# Reading a nanobody interface with GL22392

The starting design is a nanobody whose three binding loops, CDR1 to CDR3, rest against a largely helical surface of the target, GL22392.

Target sequence: MDNFQVPKVVNRHVLQAIYYFSEQNLLDYVPLSTIKLEVMFSMRNVNPVHDLEAVIESSVKNLTLIGVLKEAISASYEKEYALQLKPAISS

Starting nanobody: QVQLQESGGGLVQAGGSLRLSCVASGRTSSSNYMVWFRQAPGKERKFVAAIADTVTLYAESVKGRFTISRDNAKNTVHLQMNSLKPEDTAVYYCHSYVRGSIEQYWGKGTQVTVSS

Predicted structure:
């Protein structure tokens, strides 16, 4: 119930995981399970974050709420996230 | 294509133990991560444990009770579950993931039920 501020380092690792995975594979959306694994392994030797999985879940929710990410549901009913392009592609 | 098959689930009393196995077949040499997730009814799928090469990771809720191990000769990953609690009741899924790739595989899952 009580959410605290997501550490900036977790947000950065989440965004990096999504960015690199989507660029590497020419895909927009990255499954939440993939984001979790990439972040948990990339942060394994960094300052410990209590309950990192829950913090990653909060990170993607918060980043979606503020418009940095967009959320979708895959054919296998897993949540997926993509970087949101600038909304003002005015062209 | 990789196929994953879990086994070892069942009904056990609280405080008991189970050993899950996941056998991978097909082109398994490209897998870098072998992972266990679990899902209770009506809840999101949650991470349990992962092994990549010699590095292991555990969810906080299972540290000290569960152990993941890998037998590369048999393309098998095990999850030893000790001191089981009713909240460990879930379908346990084996997952194979190649880092940085869309190459991902899921098993069909094995039911673990822990009665009090």
């Amino acid at each position: 119930m009580d959410n605290f501020q997501v550490p900036k380092v977790v947000n950065r690792h989440v965004l990096q995981a999504i960015y690199y995975f989507s660029e590497q594979n020419l895909l927009d959306y990255v499954p939440l399970s993939t984001i979790k694994l990439e972040v948990m392994f990339s942060m394994r030797n960094v300052n410990p974050v209590h309950d990192l999985e829950a913090v990653i879940e909060s990170s993607v929710k918060n980043l979606t709420l503020i418009g940095v990410l967009k959320e979708a549901i895959s054919a296998s009913y897993e949540k997926e996230y993509a970087l949101q392009l600038k909304p003002a592609i005015s062209s | 294509q990789v196929q994953l098959q879990e086994s070892g689930g069942g009904l056990v009393q609280a405080g008991g133990s189970l050993r899950l196995s996941c056998v991978a077949s097909g082109r398994t040499s490209s897998s870098n991560y072998m992972v266990w997730f679990r899902q209770a009814p009506g809840k999101e799928r949650k991470f349990v444990a992962a092994i990549a090469d010699t590095v292991t990771l555990y969810a906080e809720s299972v540290k000290g009770r569960f152990t993941i191990s890998r037998d590369n000769a048999k393309n098998t990953v095990h999850l030893q579950m000790n001191s089981l609690k009713p909240e460990d009741t879930a379908v346990y899924y084996c997952h194979s993931y190649v880092r940085g790739s869309i190459e991902q595989y899921w098993g069909k899952g094995t039911q673990v039920t822990v009665s009090s």

Residues are numbered sequentially along each chain, not by an antibody scheme. All structures and binding changes here are computed, not measured.

Binder Tyr33 lies against target Leu37 and Phe41, while binder Ala50, Ala52 and Val55 meet target Leu37, Phe41 and Arg44, respectively. In CDR3, Tyr97 touches target Phe21, Arg99 forms a salt bridge with target Glu38, and Ile102 makes a backbone hydrogen bond with target Asn25. Each step alters the baseline, the best binder so far.

## Step 1: p.Tyr33Gly + p.Val55Pro

What follows from removing a CDR1 ring and stiffening CDR2?

Prediction: The variant scores about level with the baseline, which stays. Gly33 loses tyrosine's packing, while Pro55 still meets target Arg44. The pose shifts, and new contacts, including binder Tyr97 against target Phe41, may compensate.

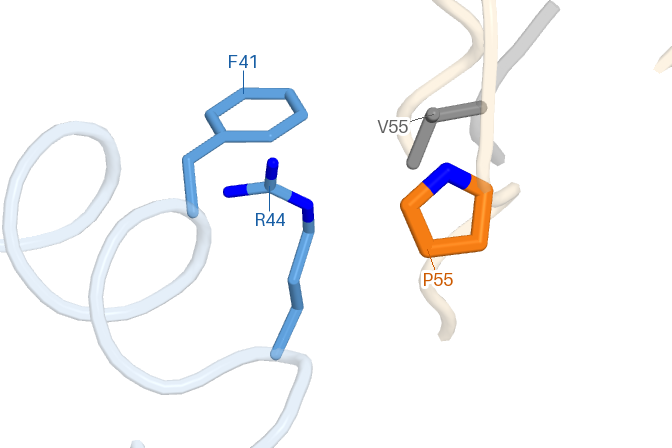
The p.Val55Pro site near target Phe41 and Arg44, with the old side chain gray, the new orange and target residues blue. Each close-up shows one of several predicted models, with close polar atoms joined by dashes; the description keeps to bonds found in a majority of the models.

## Step 2: p.Ala50Gly + p.Gly100Ala

Does it matter if CDR2 loses a methyl group and CDR3 gains one?

Prediction: Modelled binding is essentially unchanged, and the baseline stands. Gly50 only grazes target Leu37, where alanine packed, and Ala100 remains peripheral. A new backbone hydrogen bond between binder Arg99 and target Tyr20 may offset the loss.

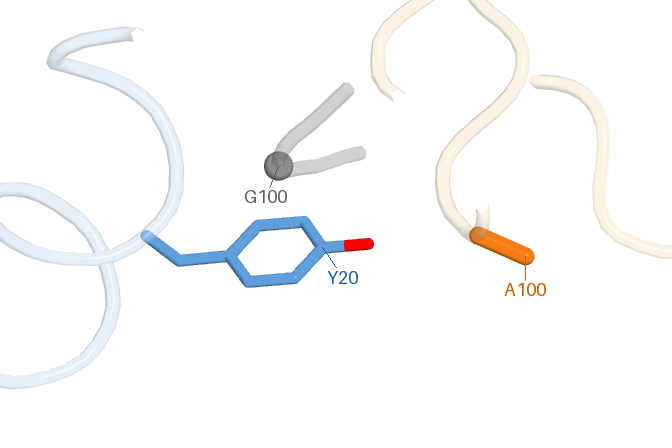
The p.Gly100Ala site beside target Tyr20, with the old binder overlaid on the new pose.

## Step 3: p.Ala50Trp + p.Ile102Met

How do a bulky CDR2 ring and a flexible CDR3 methionine fare?

Prediction: The pair scores below the baseline. Position 50 switches from target Leu37 to Phe41, and Met102 trades the Asn25 hydrogen bond for packing against target Phe21, Leu26 and Leu27. Binder Tyr33, Ala52 and Tyr97 each lose a contact, perhaps displaced by the added bulk.

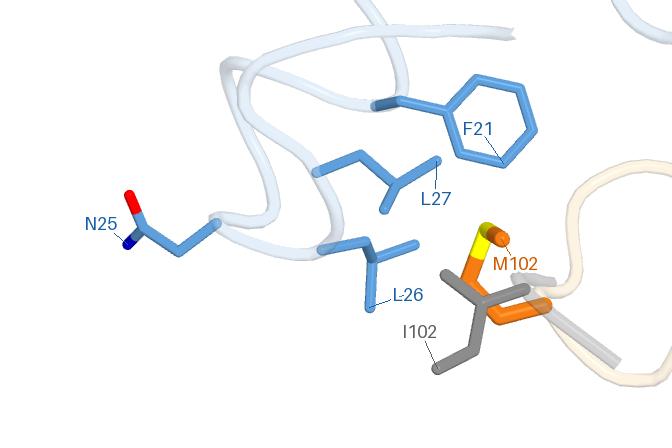
The p.Ile102Met site among target Phe21, Asn25, Leu26 and Leu27.

## Step 4: p.His95Trp + p.Gly100Gln

What happens when both CDR3 residues grow?

Prediction: This design is predicted to bind worse. Trp95 reaches target Ser33, Thr34 and Leu37, where histidine had no stable contact, but Gln100 finds no lasting partner and the pose shifts. The contacts alone do not explain the decline.

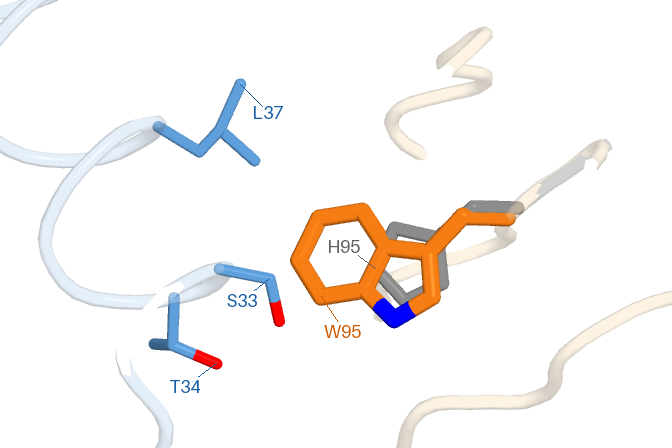
The p.His95Trp site with target Ser33, Thr34 and Leu37.

## Step 5: p.Tyr97Phe + p.Arg99Ile

How does a more hydrophobic CDR3 compare?

Prediction: It scores far below the baseline, with no reliable placement on the target. Phe97 retains the ring that met target Phe21, but Ile99 cannot form the salt bridge to target Glu38. The lost charge is a plausible cause, though neither substitution is tested alone.

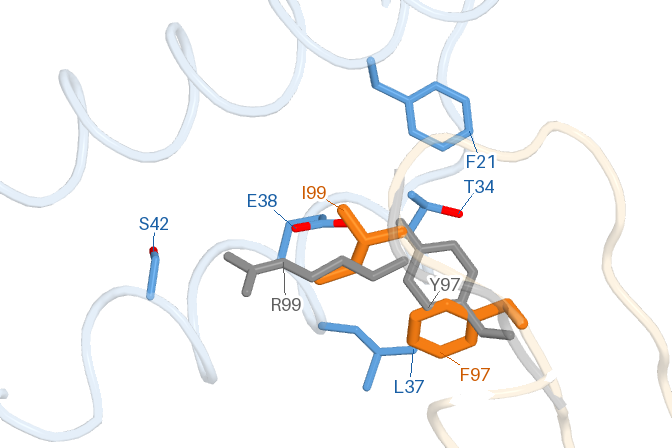
Substitutions p.Tyr97Phe + p.Arg99Ile overlaid on the earlier pose, near target Phe21, Leu37 and Glu38.

## Step 6: p.Leu57Phe + p.Ser101Thr

What do an aromatic ring in CDR2 and a branched residue in CDR3 bring?

Prediction: The variant is predicted to bind worse. Leu57 only brushed target Met40, whereas Phe57 lies against Met40, Phe41 and Arg44; Thr101 stays marginal. Binder Ala52 and Arg99 lose their packing on target Phe41 and Glu38, respectively, which may outweigh that gain.

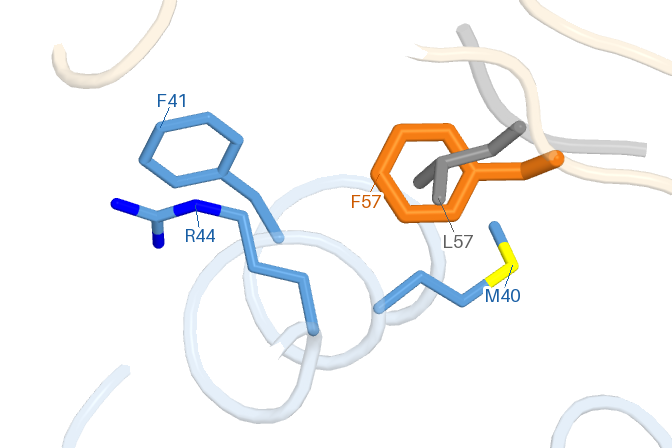
The p.Leu57Phe site beside target Met40, Phe41 and Arg44.

## Step 7: p.Tyr97Gln + p.Ser101Asp

How does CDR3 respond to an amide and an acid?

Prediction: The result scores far below the baseline. Gln97 scarcely reaches target Phe21, Asp101 has no stable partner, and binder Arg99 stops packing against target Glu38. Both the missing ring and the added negative charge could contribute.

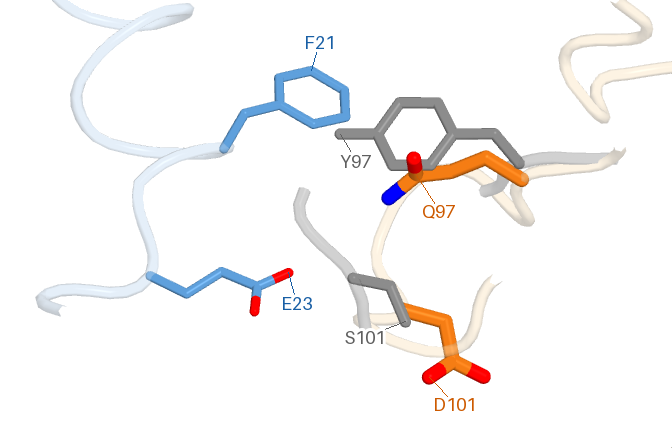
Substitutions p.Tyr97Gln + p.Ser101Asp near target Phe21 and Glu23, with the old binder overlaid on the new pose.

## Step 8: p.Val55Asp + p.Arg99Glu

What if CDR2 and CDR3 each take a negative charge?

Prediction: The nanobody is predicted to bind much worse. Asp55 turns packing against target Arg44 into a salt bridge, but Glu99 puts a like charge beside target Glu38. Replacing attraction with repulsion there probably costs more than the new bridge supplies.

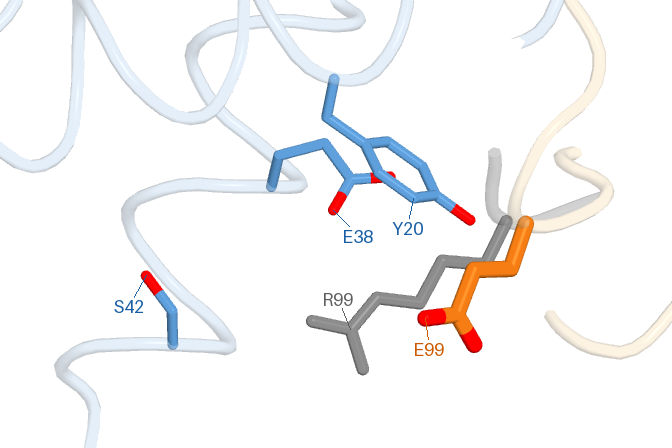
The p.Arg99Glu site with target Tyr20, Glu38 and Ser42.

## Step 9: p.Leu57Tyr + p.Gly100Trp

What comes of adding aromatic side chains to CDR2 and CDR3?

Prediction: This pair scores above the baseline and is carried forward. Both positions previously just skimmed the target. Trp100 now nestles against target Ala17, Tyr20, Phe21 and Glu38, with backbone hydrogen bonds to Asn25 and Glu38. Binder Tyr57 lies against target Phe41 and Arg44, hydrogen bonding to the latter. Covering these aromatic surfaces plausibly outweighs the packing lost at binder Tyr33, Ala52 and Tyr97.

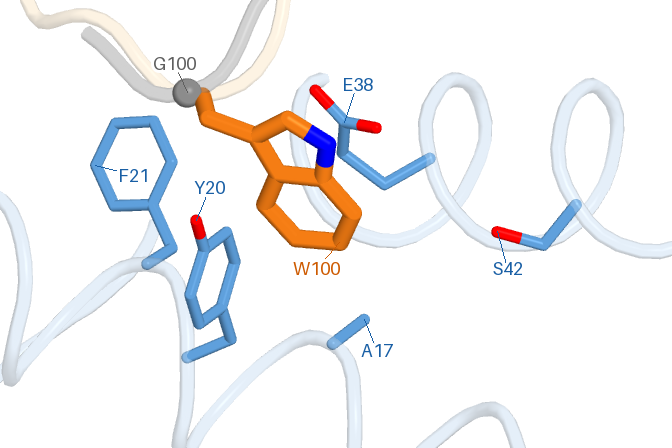
The p.Gly100Trp site among target Ala17, Tyr20, Phe21 and Glu38.

## Step 10: p.Arg99His + p.Trp100Tyr

How do somewhat smaller residues at these CDR3 neighbors compare?

Prediction: They score far below the new baseline. His99 offers target Glu38 a hydrogen bond in place of a salt bridge. Tyr100 keeps tryptophan's packing partners but loses the backbone bond to target Asn25, and binder Tyr57 also loosens. Weaker polar anchoring may be responsible.

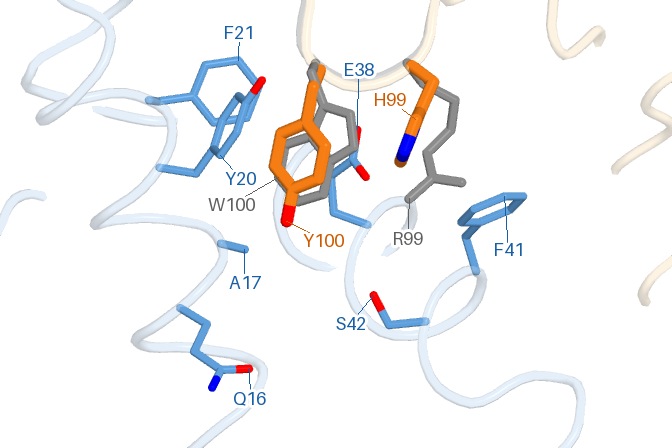
Substitutions p.Arg99His + p.Trp100Tyr near target Tyr20, Phe21, Glu38 and Phe41.

## Step 11: p.Tyr57Ala + p.Trp100Leu

What if both newly added rings become aliphatic?

Prediction: The variant is predicted to bind far worse, and its pose is uncertain. Ala57 is probably too short to span target Phe41 and Arg44, while Leu100 lacks the flat face that covered target Tyr20 and Phe21.

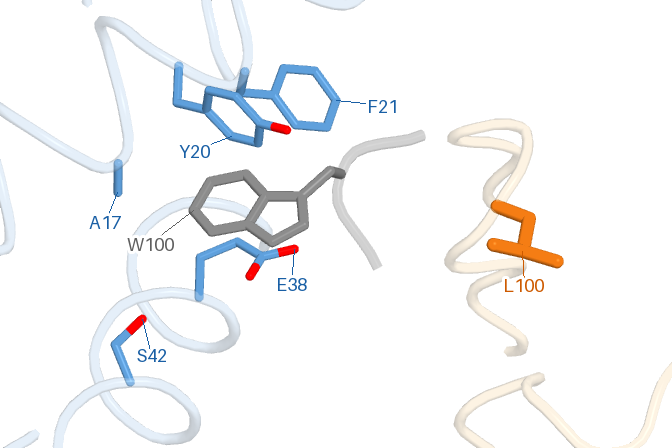
Substitution p.Trp100Leu overlaid on the earlier pose, beside target Ala17, Tyr20, Phe21 and Glu38.

## Step 12: p.Tyr33Asn + p.Ile102Gly

What is the effect of an amide in CDR1 and a glycine in CDR3?

Prediction: The design scores far below the baseline and cannot be placed with confidence. Tyr33 had rested on target Phe41, and Ile102 on target Phe21 and Asn25, so both target phenylalanines probably lose nonpolar cover.

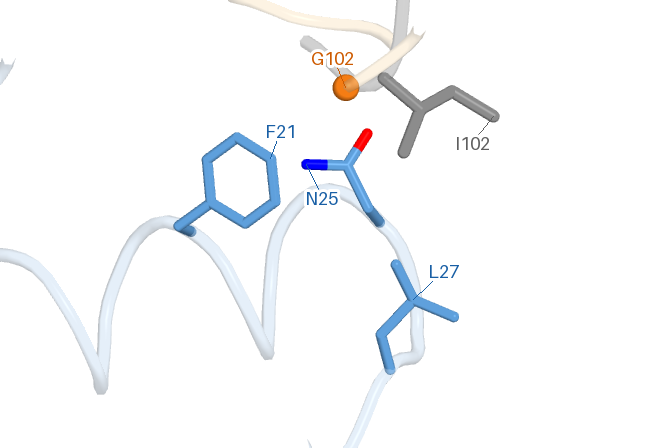
Substitution p.Ile102Gly overlaid on the earlier pose, near target Phe21, Asn25 and Leu27.

## Step 13: p.Tyr57Asn + p.Gln104Thr

How do shorter polar residues in CDR2 and CDR3 perform?

Prediction: Together they score far below the baseline. Asn57 gives up target Phe41 and Arg44 and merely brushes Met40, while Thr104 loses glutamine's hydrogen bond to target Thr34. Both may lack the reach. Binder Trp100 also loses its backbone bond to target Asn25.

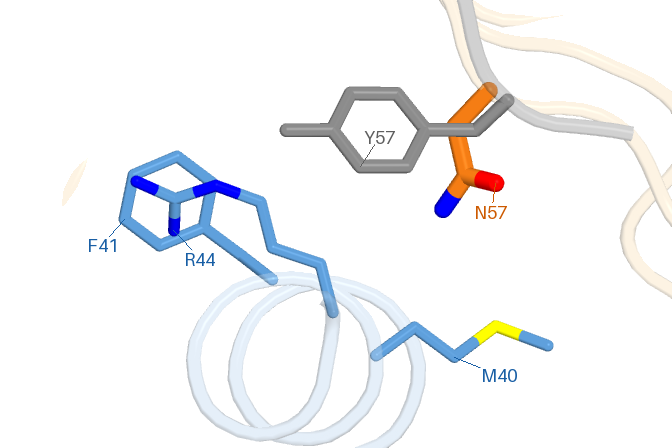
The p.Tyr57Asn site with target Met40, Phe41 and Arg44.

## Step 14: p.Tyr97Asn + p.Trp100Asp

What happens when two CDR3 rings give way to small polar groups?

Prediction: This nanobody is predicted to bind much worse, and no dependable pose emerges. In the baseline, Tyr97 lies across target Thr34, Leu37, Glu38 and Phe41. Both rings' broad packing is probably lost, and Asp100 may repel target Glu38.

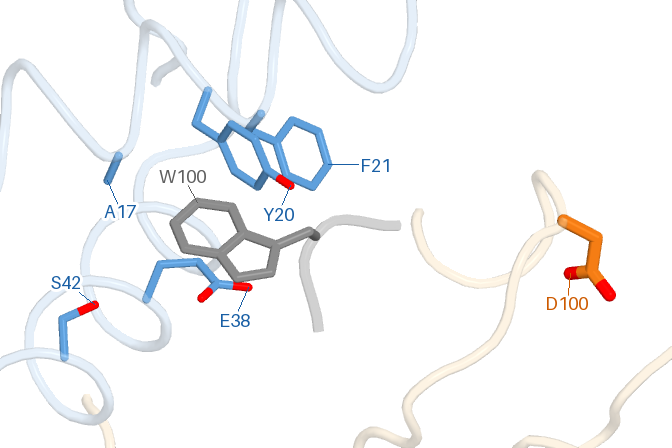
Substitution p.Trp100Asp overlaid on the earlier pose, among target Ala17, Tyr20, Phe21 and Glu38.

## Step 15: p.Tyr33Trp + p.Tyr57Leu

What if the CDR1 ring grows while CDR2 regains its leucine?

Prediction: The variant is predicted to bind better and becomes the baseline. Trp33 covers target Leu37 and Glu38 as well as Phe41, tyrosine's partner. Leu57 loses the hydrogen bond but still meets target Phe41 and Arg44, and binder Ala52 and Val55 close in on Phe41. This nonpolar cluster may outweigh some lost packing at binder Tyr97 and Arg99.

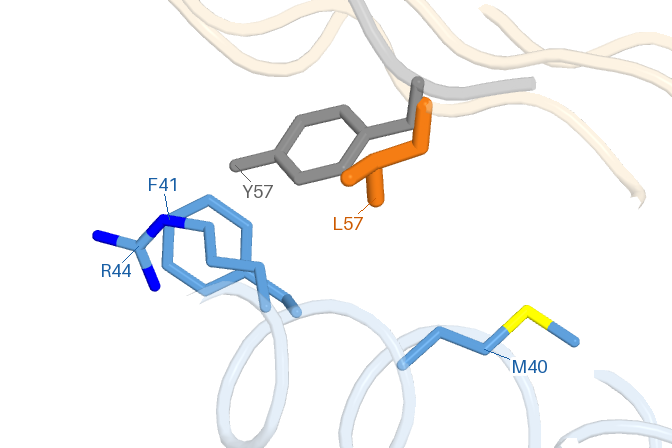
The p.Tyr57Leu site beside target Met40, Phe41 and Arg44.

## Step 16: p.Val55Trp + p.Arg99Asn

How does a large CDR2 ring combine with a neutral CDR3 amide?

Prediction: The combination scores far below the baseline, leaving the pose unresolved. Asn99 cannot keep the salt bridge to target Glu38, and Trp55 may crowd target Phe41, where valine fitted.

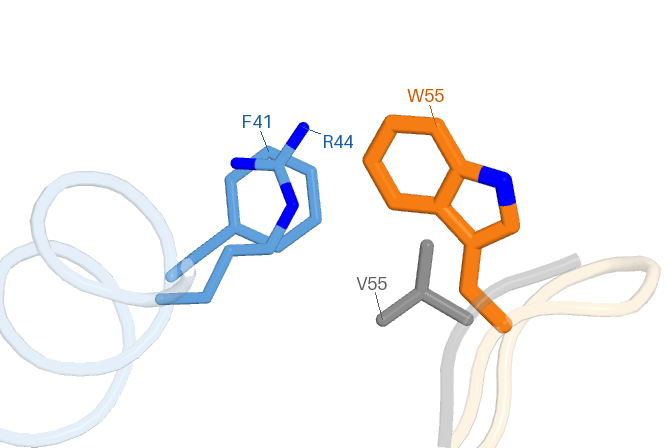
Substitution p.Val55Trp overlaid on the earlier pose, near target Phe41 and Arg44.

## Step 17: p.Ala52Val + p.Trp100Gly

What results from a larger CDR2 residue and the original CDR3 glycine?

Prediction: The design scores below the baseline. Val52 meets target Phe41 as alanine did. Gly100 keeps the backbone bond to target Asn25 but loses contact with Ala17, Tyr20, Phe21 and Glu38, the likelier source of the decline.

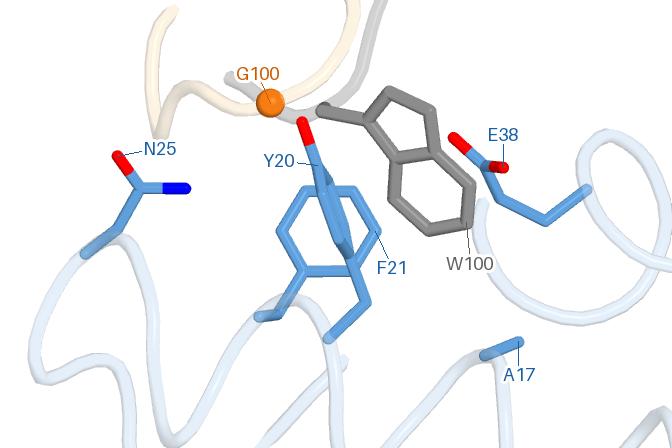
The p.Trp100Gly site with target Ala17, Tyr20, Phe21, Asn25 and Glu38.

## Step 18: p.Val35Thr + p.Leu57Lys

What do a hydroxyl in CDR1 and a positive charge in CDR2 do?

Prediction: The variant is predicted to bind far worse, with no trustworthy pose. Thr35 brings polarity where valine touched target Leu37, and Lys57 brings charge where leucine met target Phe41 and Arg44. Poorer nonpolar packing and repulsion from that arginine are both plausible.

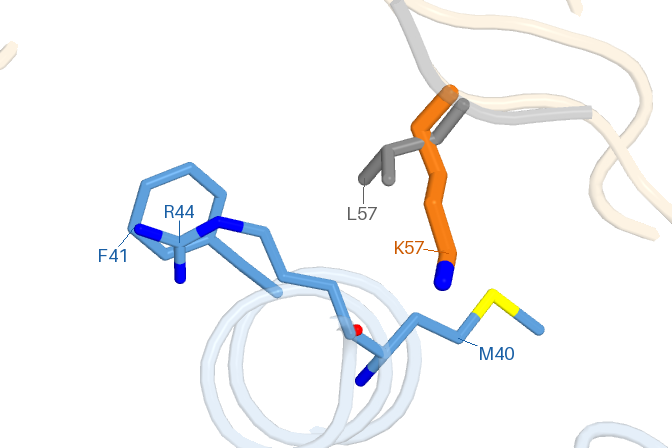
Substitution p.Leu57Lys overlaid on the earlier pose, beside target Met40, Phe41 and Arg44.

## Step 19: p.Leu57Ile + p.Trp100Gly

How does leucine's isomer in CDR2 pair with glycine in CDR3?

Prediction: The pair scores below the baseline. Ile57 meets target Met40 and Phe41 rather than Phe41 and Arg44, and Gly100 only skims target Phe21, Gln24 and Asn25. The parallel with step 17 suggests that the missing tryptophan matters.

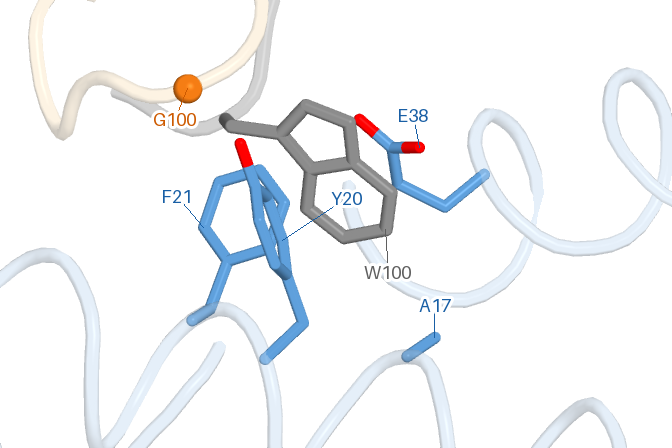
The p.Trp100Gly site among target Ala17, Tyr20, Phe21 and Glu38.

## The resulting design: p.Tyr33Trp + p.Gly100Trp

The best design comes from step 15 and is predicted to bind far better than the start, with a confidently modelled interface. Because position 57 returns to leucine, only the two tryptophans differ.

Final nanobody: QVQLQESGGGLVQAGGSLRLSCVASGRTSSSNWMVWFRQAPGKERKFVAAIADTVTLYAESVKGRFTISRDNAKNTVHLQMNSLKPEDTAVYYCHSYVRWSIEQYWGKGTQVTVSS

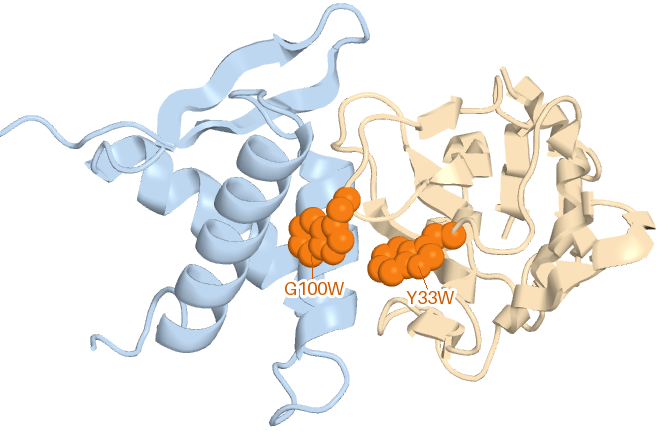
The whole complex, with the target pale blue, the binder pale orange and the side chains from p.Tyr33Trp + p.Gly100Trp as orange spheres.

## What GL22392 wants from a binder

The predictions favor large aromatic side chains over two target patches: binder Trp100 on Ala17, Tyr20 and Phe21, and binder Trp33 on Leu37 and Phe41. Nonpolar binder residues surround them, with Val35 on target Leu37, Ile102 on target Phe21, and Ala52, Val55 and Leu57 around target Phe41. Tyrosine also appears acceptable at position 57.

Target Glu38 appears to want a positive partner, since every variant that replaces binder Arg99 scores far below its baseline. So does every variant that replaces binder Tyr97, which hydrogen bonds to the same glutamate in the final model. Binder Gln104 adds a hydrogen bond to target Thr34, and framework Glu44 and Lys46 form salt bridges with target Lys79 and Glu57, respectively.

Because the substitutions come in pairs, individual roles remain inferences. Still, the predictions argue against acids near target Glu38, a smaller residue at binder position 100, short or positively charged residues at position 57, and added bulk that displaces more packing than it supplies.